User: The target is acylphosphatase from Chitinophagaceae.

Target sequence: MTTTHLLISGKVQGVFYRISAKKMADQLGVKGWIRNTPDGNVEALLQGDQDIINRFIAWCKKGPDGAQVSSVQVATKDNTALLTAASFEIVS

Starting minibinder: SREEEEERVLQEAMRLSKEARENPRLLKEALRRIARLIREVIREGFSKILYEDIKEAYDYLKEMYEAQ

The predicted pose of the binder on its target:
């Protein structure tokens, strides 16, 4: 199991990014959370198999219609102790 | 069901927002229609996440409209 942190930059707020990402995460089986940041970006923590996380990241680079994603910064850490989220949640 | 109604409202708000971003002549009408969707979300007690996403899209379009 891996834990991956994303910082998603661009025109990504006001375009339904978080709810679209939750739908994709639920379809893929990614757990974790996603939130808007105060500086206008989107931040996510992902937990799941590497292959599933990679597929979710590929979607994040495009996002929903209306999003203009400038970058997706990825920091990944292997994590054996944690089982934390039962689902993928939108947080504040 | 409630989930089907929330999905309908979400898809309509997304469509109106996309159309207005692509054609600024539609901004005023889109804002009016999205405001009605926001009122429906509040009246029906739909999820807070749905409210927040639609409100955020409304505010984004409103800034575009006022910048013209």
């Amino acid at each position: 199991m891996t834990t991956t942190h994303l910082l998603i930059s661009g025109k990504v707020q006001g375009v339904f990014y978080r709810i679209s990402a939750k739908k994709m995460a639920d379809q893929l089986g990614v757990k974790g959370w996603i939130r808007n940041t105060p500086d206008g970006n989107v931040e996510a923590l992902l937990q799941g198999d590497q292959d599933i996380i990679n597929r979710f990241i590929a979607w994040c680079k495009k996002g929903p219609d209306g999003a203009q994603v400038s970058s997706v910064q990825v920091a990944t850490k292997d994590n054996t102790a944690l089982l934390t989220a039962a689902s993928f949640e939108i947080v504040s | 069901s409630r989930e089907e109604e929330e999905e309908r409202v979400l898809q309509e708000a997304m469509r109106l927002s996309k159309e207005a971003r692509e054609n600024p002549r539609l901004l005023k009408e889109a804002l009016r229609r999205i405001a009605r969707l926001i009122r429906e979300v509040i009246r029906e007690g739909f999820s807070k996440i749905l409210y927040e996403d639609i409100k955020e899209a409304y505010d984004y379009l409103k800034e575009m409209y006022e910048a013209q």

Reply: All structures and outcomes discussed here are computed predictions, plausible but not verified by measurement.

User: What does R21->T do in the binder's first helix?

Reply: Computed binding stays about level. R21 hydrogen-bonds to the backbone of target D65 and rests against target G66, whereas threonine only grazes target K11. The arginine's contacts appear dispensable here, but with no gain, the starting design remains the running best.

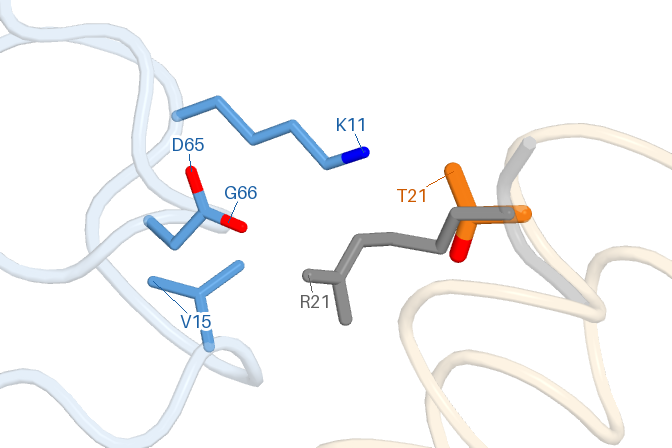
R21->T near target K11, V15, D65 and G66, with the old side chain gray, the new one orange and target residues blue. These views use one predicted model apiece and draw its polar contacts as dashes; the text counts only contacts that most of the models share.

User: What about E5->A, in the same helix?

Reply: This design ranks higher and becomes the running best. Neither residue has a lasting contact with the target. Elsewhere, binder E52 gains a salt bridge to target R18, and binder E56 stops packing against target G14. Any effect seems indirect, and the contacts do not show how it arises.

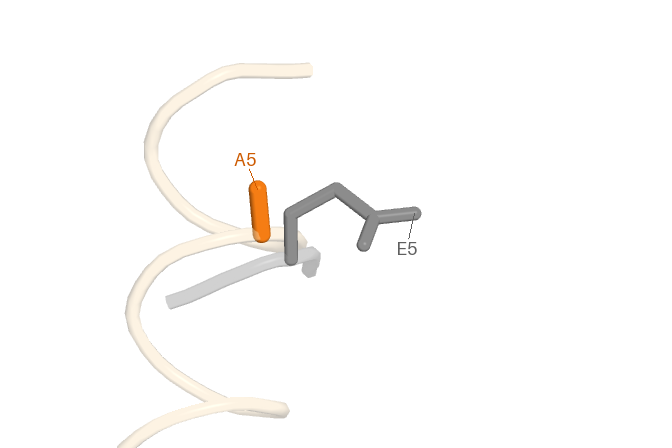
E5->A, with no target residue near enough to draw.

User: And I49->T, in the third helix?

Reply: Computed binding goes down, so I49 stays. Isoleucine packs against target I90, which the smaller, polar threonine hardly reaches. Binder E52 also loses its bonds to target R18 and S92, and new contacts between binder E56 and target G14 apparently cannot compensate.

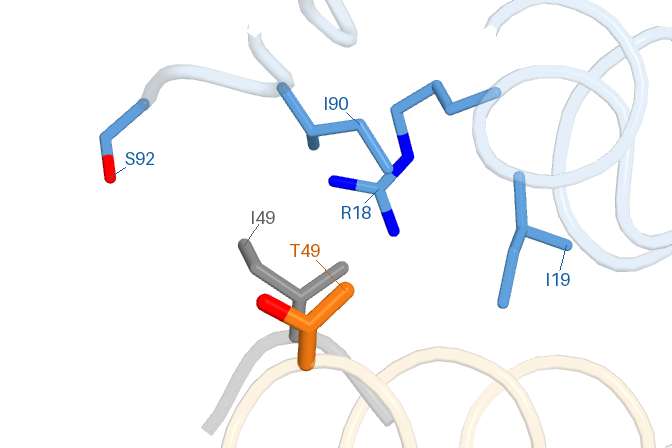
I49->T beside target R18, I19, I90 and S92.

User: How does L10->M fare in the first helix?

Reply: It ranks about the same, and L10 is kept. Both side chains lie against target F16 and I19, suggesting that flexible methionine covers this hydrophobic patch much as leucine does.

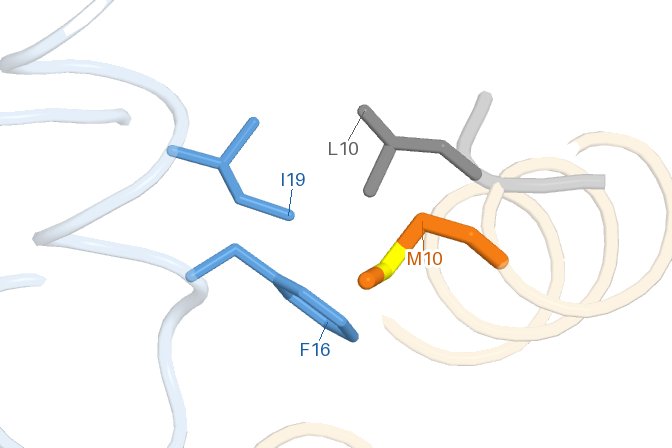
L10->M with target F16 and I19.

User: What happens with E56->D in the third helix?

Reply: Computed binding goes up, making this the running best. The shorter aspartate keeps the hydrogen bond to target N36 but gives up glutamate's salt bridge to target R18. Meanwhile, target D65 gains a salt bridge with binder R21, though the like-charged binder E22 also comes close. This mixed exchange leaves the cause unclear.

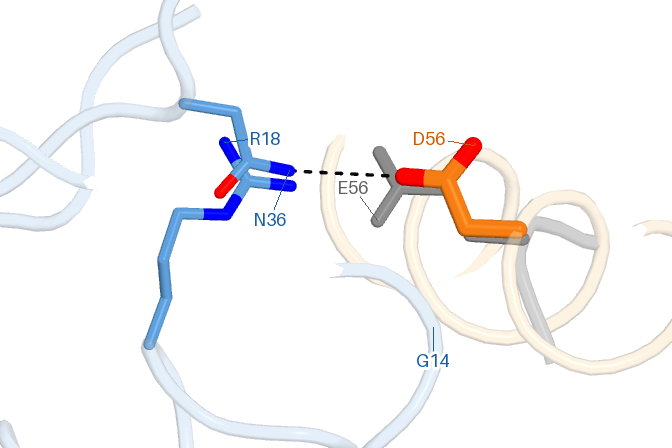
E56->D among target G14, R18 and N36.

User: And next door, A57->V?

Reply: It is expected to hurt badly, so A57 stays. Alanine sits against target F16. Valine touches target G14 too, but binder A13 loses its contact with F16, and binder E52 its bond to target S92. The branched side chain probably crowds a tight spot and shifts the binder.

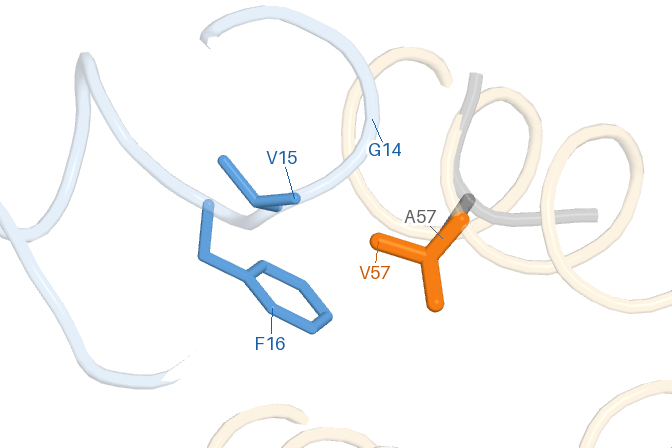
A57->V next to target G14, V15 and F16.

User: What does I54->F do in that helix?

Reply: The ranking hardly moves, and I54 is retained. Phenylalanine packs against target F16, which isoleucine only brushes, while binder D53 and Y60 pick up target I19 and G14, respectively. Added contacts need not improve a design.

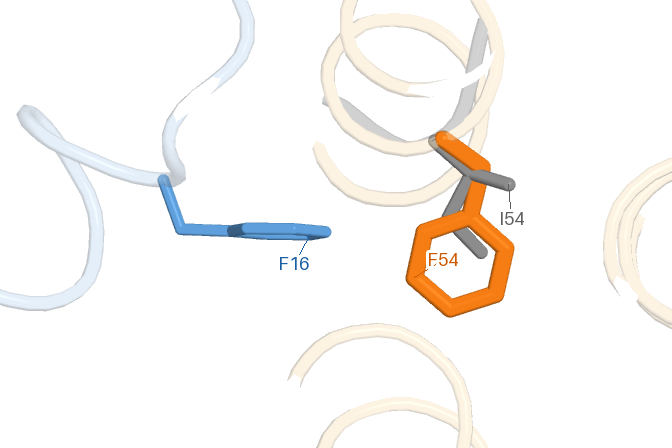
I54->F alongside target F16.

User: How about L10->I?

Reply: It is computed to be neutral, so leucine remains. Isoleucine keeps the contact with target I19 but loses target F16. Binder D53 also settles against I19, perhaps offsetting that loss.

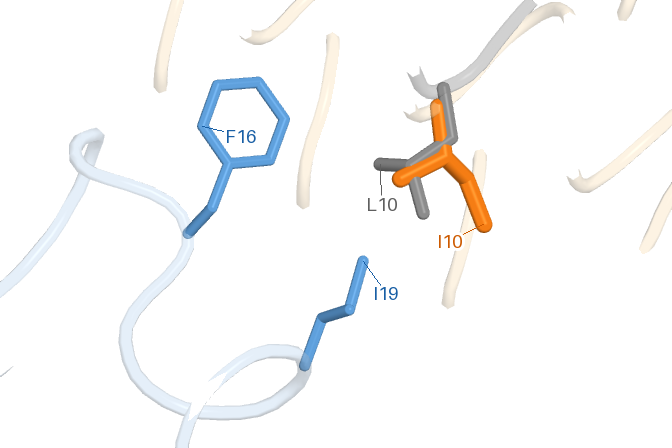
L10->I near target F16 and I19.

User: What comes of E52->H in the third helix?

Reply: The design ranks far lower and is set aside. Glutamate forms a salt bridge with target R18 and a hydrogen bond with target S92, while histidine holds no stable contact. Being mostly uncharged, it is probably a poor partner for arginine. Binder R21 also loses its salt bridge to target D65.

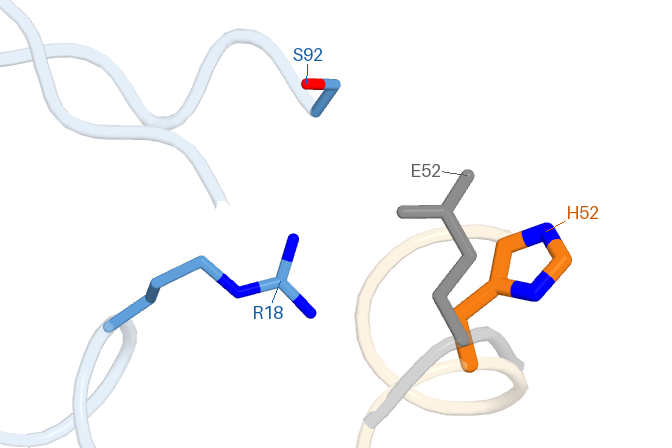
E52->H with target R18 and S92.

User: And K48->R, a helical turn away?

Reply: Computed binding is essentially unchanged, so K48 stays. Arginine hydrogen-bonds to target S92, which lysine scarcely reaches. Such a bond may do little more than replace one with water.

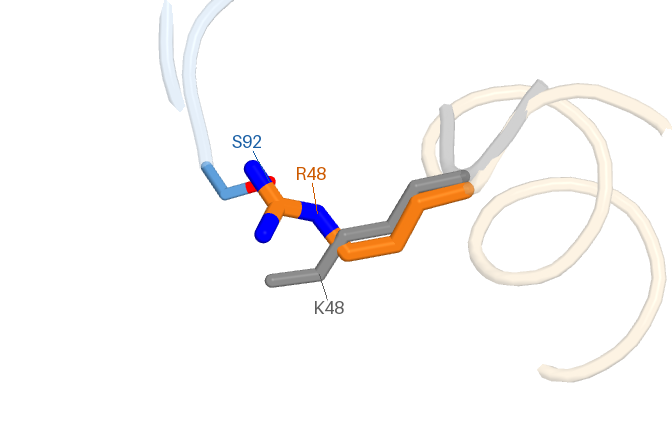
K48->R beside target S92.

User: What about L10->F?

Reply: This is computed to be strongly unfavorable, and L10 is kept. Phenylalanine retains target F16 and I19 and reaches target K23, but binder R21 loses both its bonds to target D65. Since methionine and isoleucine are tolerated, the bulky, rigid ring may be pushing the binder out of position.

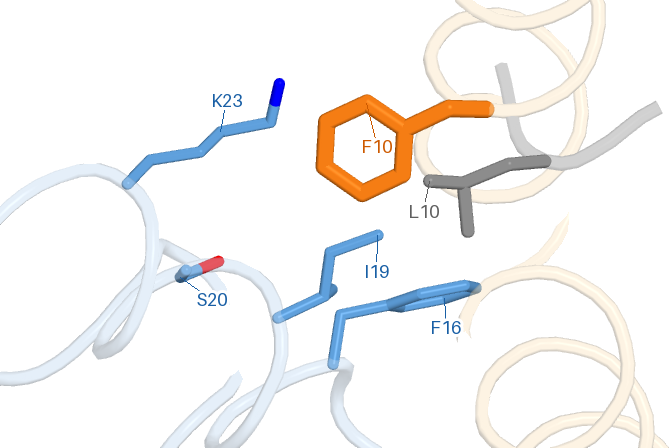
L10->F among target F16, I19, S20 and K23.

User: How does A57->L fare?

Reply: It ranks far lower, so alanine stays against target F16. With leucine, the binder has no reliably predicted placement, leaving no contacts to interpret. Taken with valine, this suggests there is room only for a small residue.

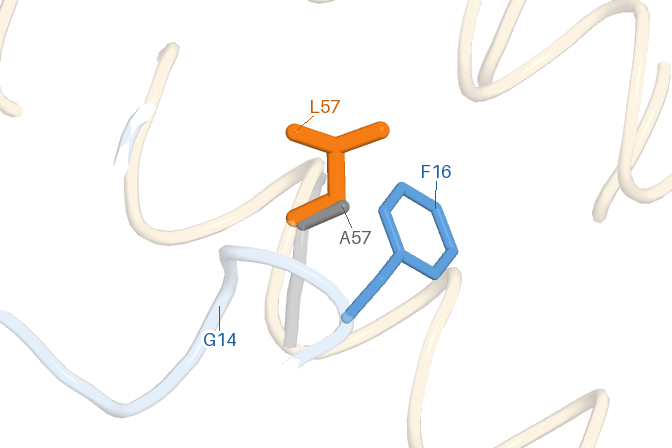
A57->L near target G14 and F16.

User: What does E52->M do?

Reply: Computed binding goes down, and the mutation is dropped. Methionine leans on target S92 but makes neither glutamate's hydrogen bond to it nor the salt bridge to target R18. Binder D56 pairs with R18 instead, apparently too little to cover these losses and others at target D65 and K11.

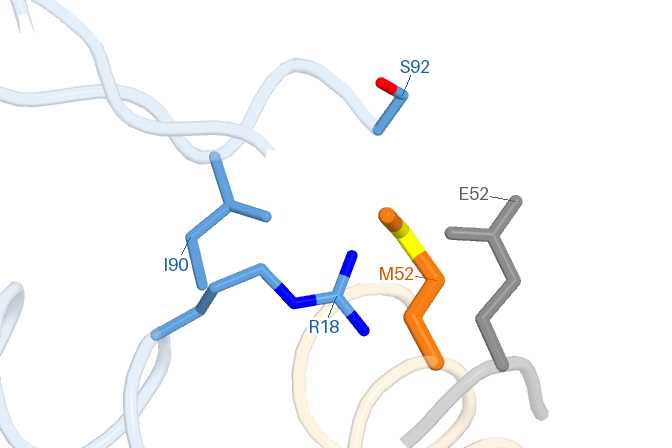
E52->M with target R18, I90 and S92.

User: And E52->L?

Reply: Leucine is also expected to hurt, so E52 remains. Its backbone hydrogen-bonds to target R18, but the salt bridge and the bond to target S92 are gone, as are binder R21's bonds to target D65. New packing by binder S17 and I49 does not seem to replace them.

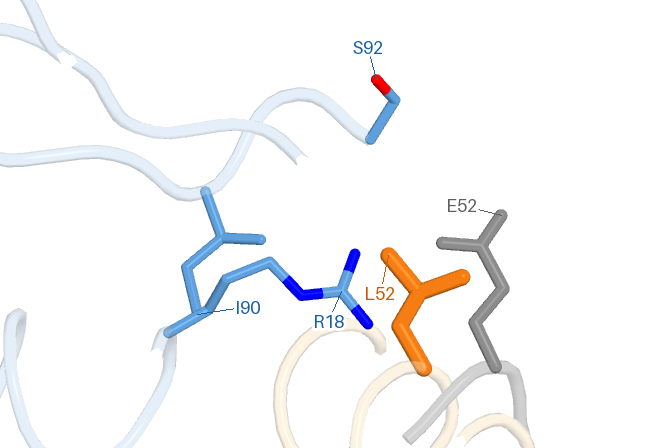
E52->L beside target R18, I90 and S92.

User: What happens with S17->I in the first helix?

Reply: Computed binding goes down sharply, and serine is retained. S17 lies at the fringe of target F16, and with isoleucine the predicted complex is too uncertain to read. Crowding is plausible, but no contacts confirm it.

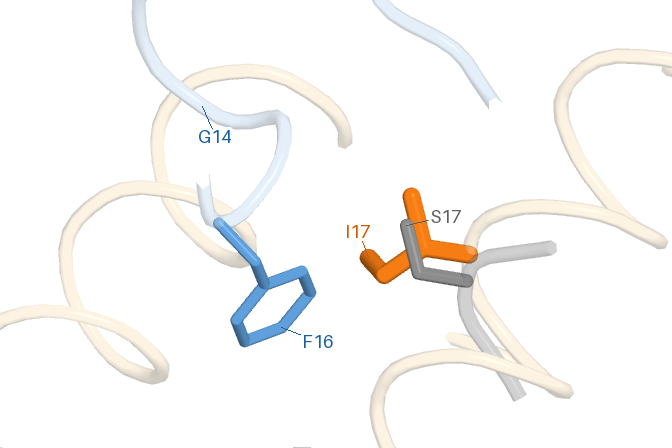
S17->I next to target G14 and F16.

User: How about E52->Y?

Reply: It ranks far lower than the running best and is not kept. Tyrosine only skims target R18 and loses the bond to target S92, while binder R21 loses its bonds to target D65. Every replacement tried here removes the negative charge and ranks lower, and the rings of histidine and tyrosine may also fit poorly.

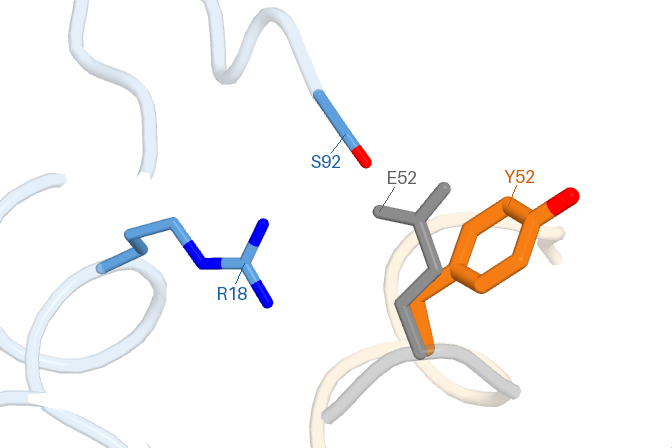
E52->Y near target R18 and S92.

User: What does I49->L do?

Reply: It is computed to be unfavorable, so I49 stays. Leucine still contacts target I90, but binder E52 loses its hydrogen bond to target S92, as it does with threonine at 49. Isoleucine's shape seems to matter along with its hydrophobicity.

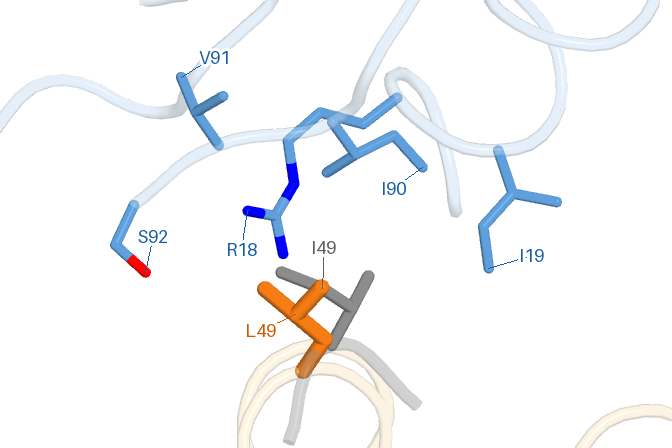
I49->L among target R18, I19, I90, V91 and S92.

User: And D53->L, in the third helix?

Reply: This mutation is expected to help, and it joins the running best. Aspartate touches target F16 and forms a salt bridge with target R18. Leucine instead nestles against target R18, I19 and I90, while binder D56 pairs with R18's charge and binder Y60 meets target G14. A hydrophobic side chain probably suits the two isoleucines and arginine's carbon stem, outweighing some lost first-helix contacts with target F16 and D65.

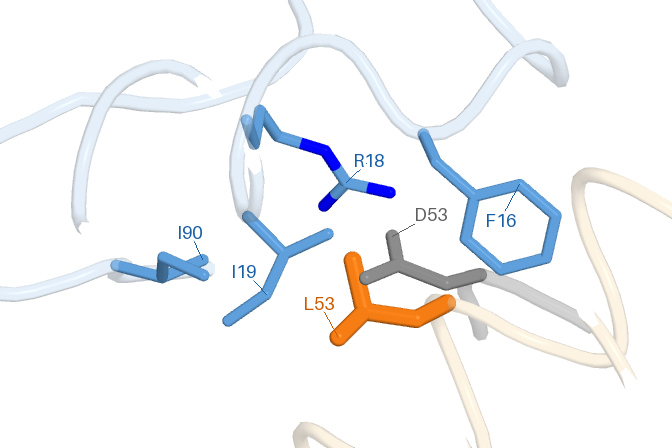
D53->L with target F16, R18, I19 and I90.

User: Which design is best overall?

Reply: The one carrying E5->A, E56->D and D53->L ranks far higher than the start, and its interface is predicted with confidence.

Final sequence: SREEAEERVLQEAMRLSKEARENPRLLKEALRRIARLIREVIREGFSKILYELIKDAYDYLKEMYEAQ

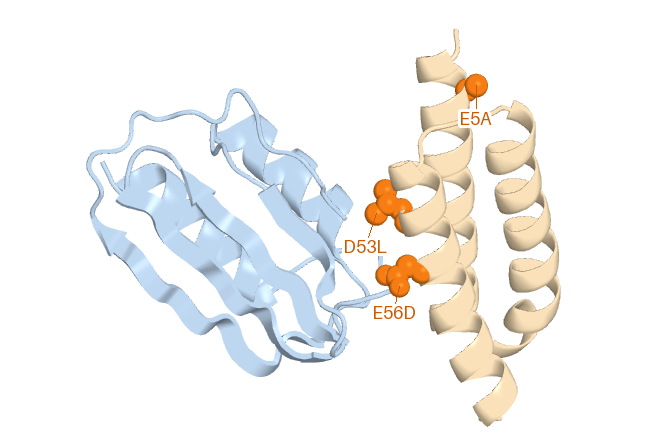
The final complex, with the target pale blue, the binder pale orange and the side chains from E5->A, D53->L and E56->D as orange spheres.

User: What does this target want from a binder?

Reply: The predictions favor aliphatic side chains over its hydrophobic surface: binder L10 on target F16 and I19, binder M14 and A57 on target F16, binder I49 on target I90 and V91, and binder L53 among target R18, I19 and I90.

Beside these, they favor acidic residues at binder positions 52 and 56. E52 hydrogen-bonds to target S92, and the short D56 engages target Q13, G14, R18 and N36. Binder Y60 covers target G14 and V15, and binder K18 and R21 meet target D65, although R21 is replaceable in the starting design. Alanine is preferred to glutamate at binder position 5, despite making no stable contact.

On the binder, the predictions argue against enlarging A57, putting isoleucine at 17 or an aromatic ring at 10, swapping I49 for threonine or leucine, and removing the charge at 52.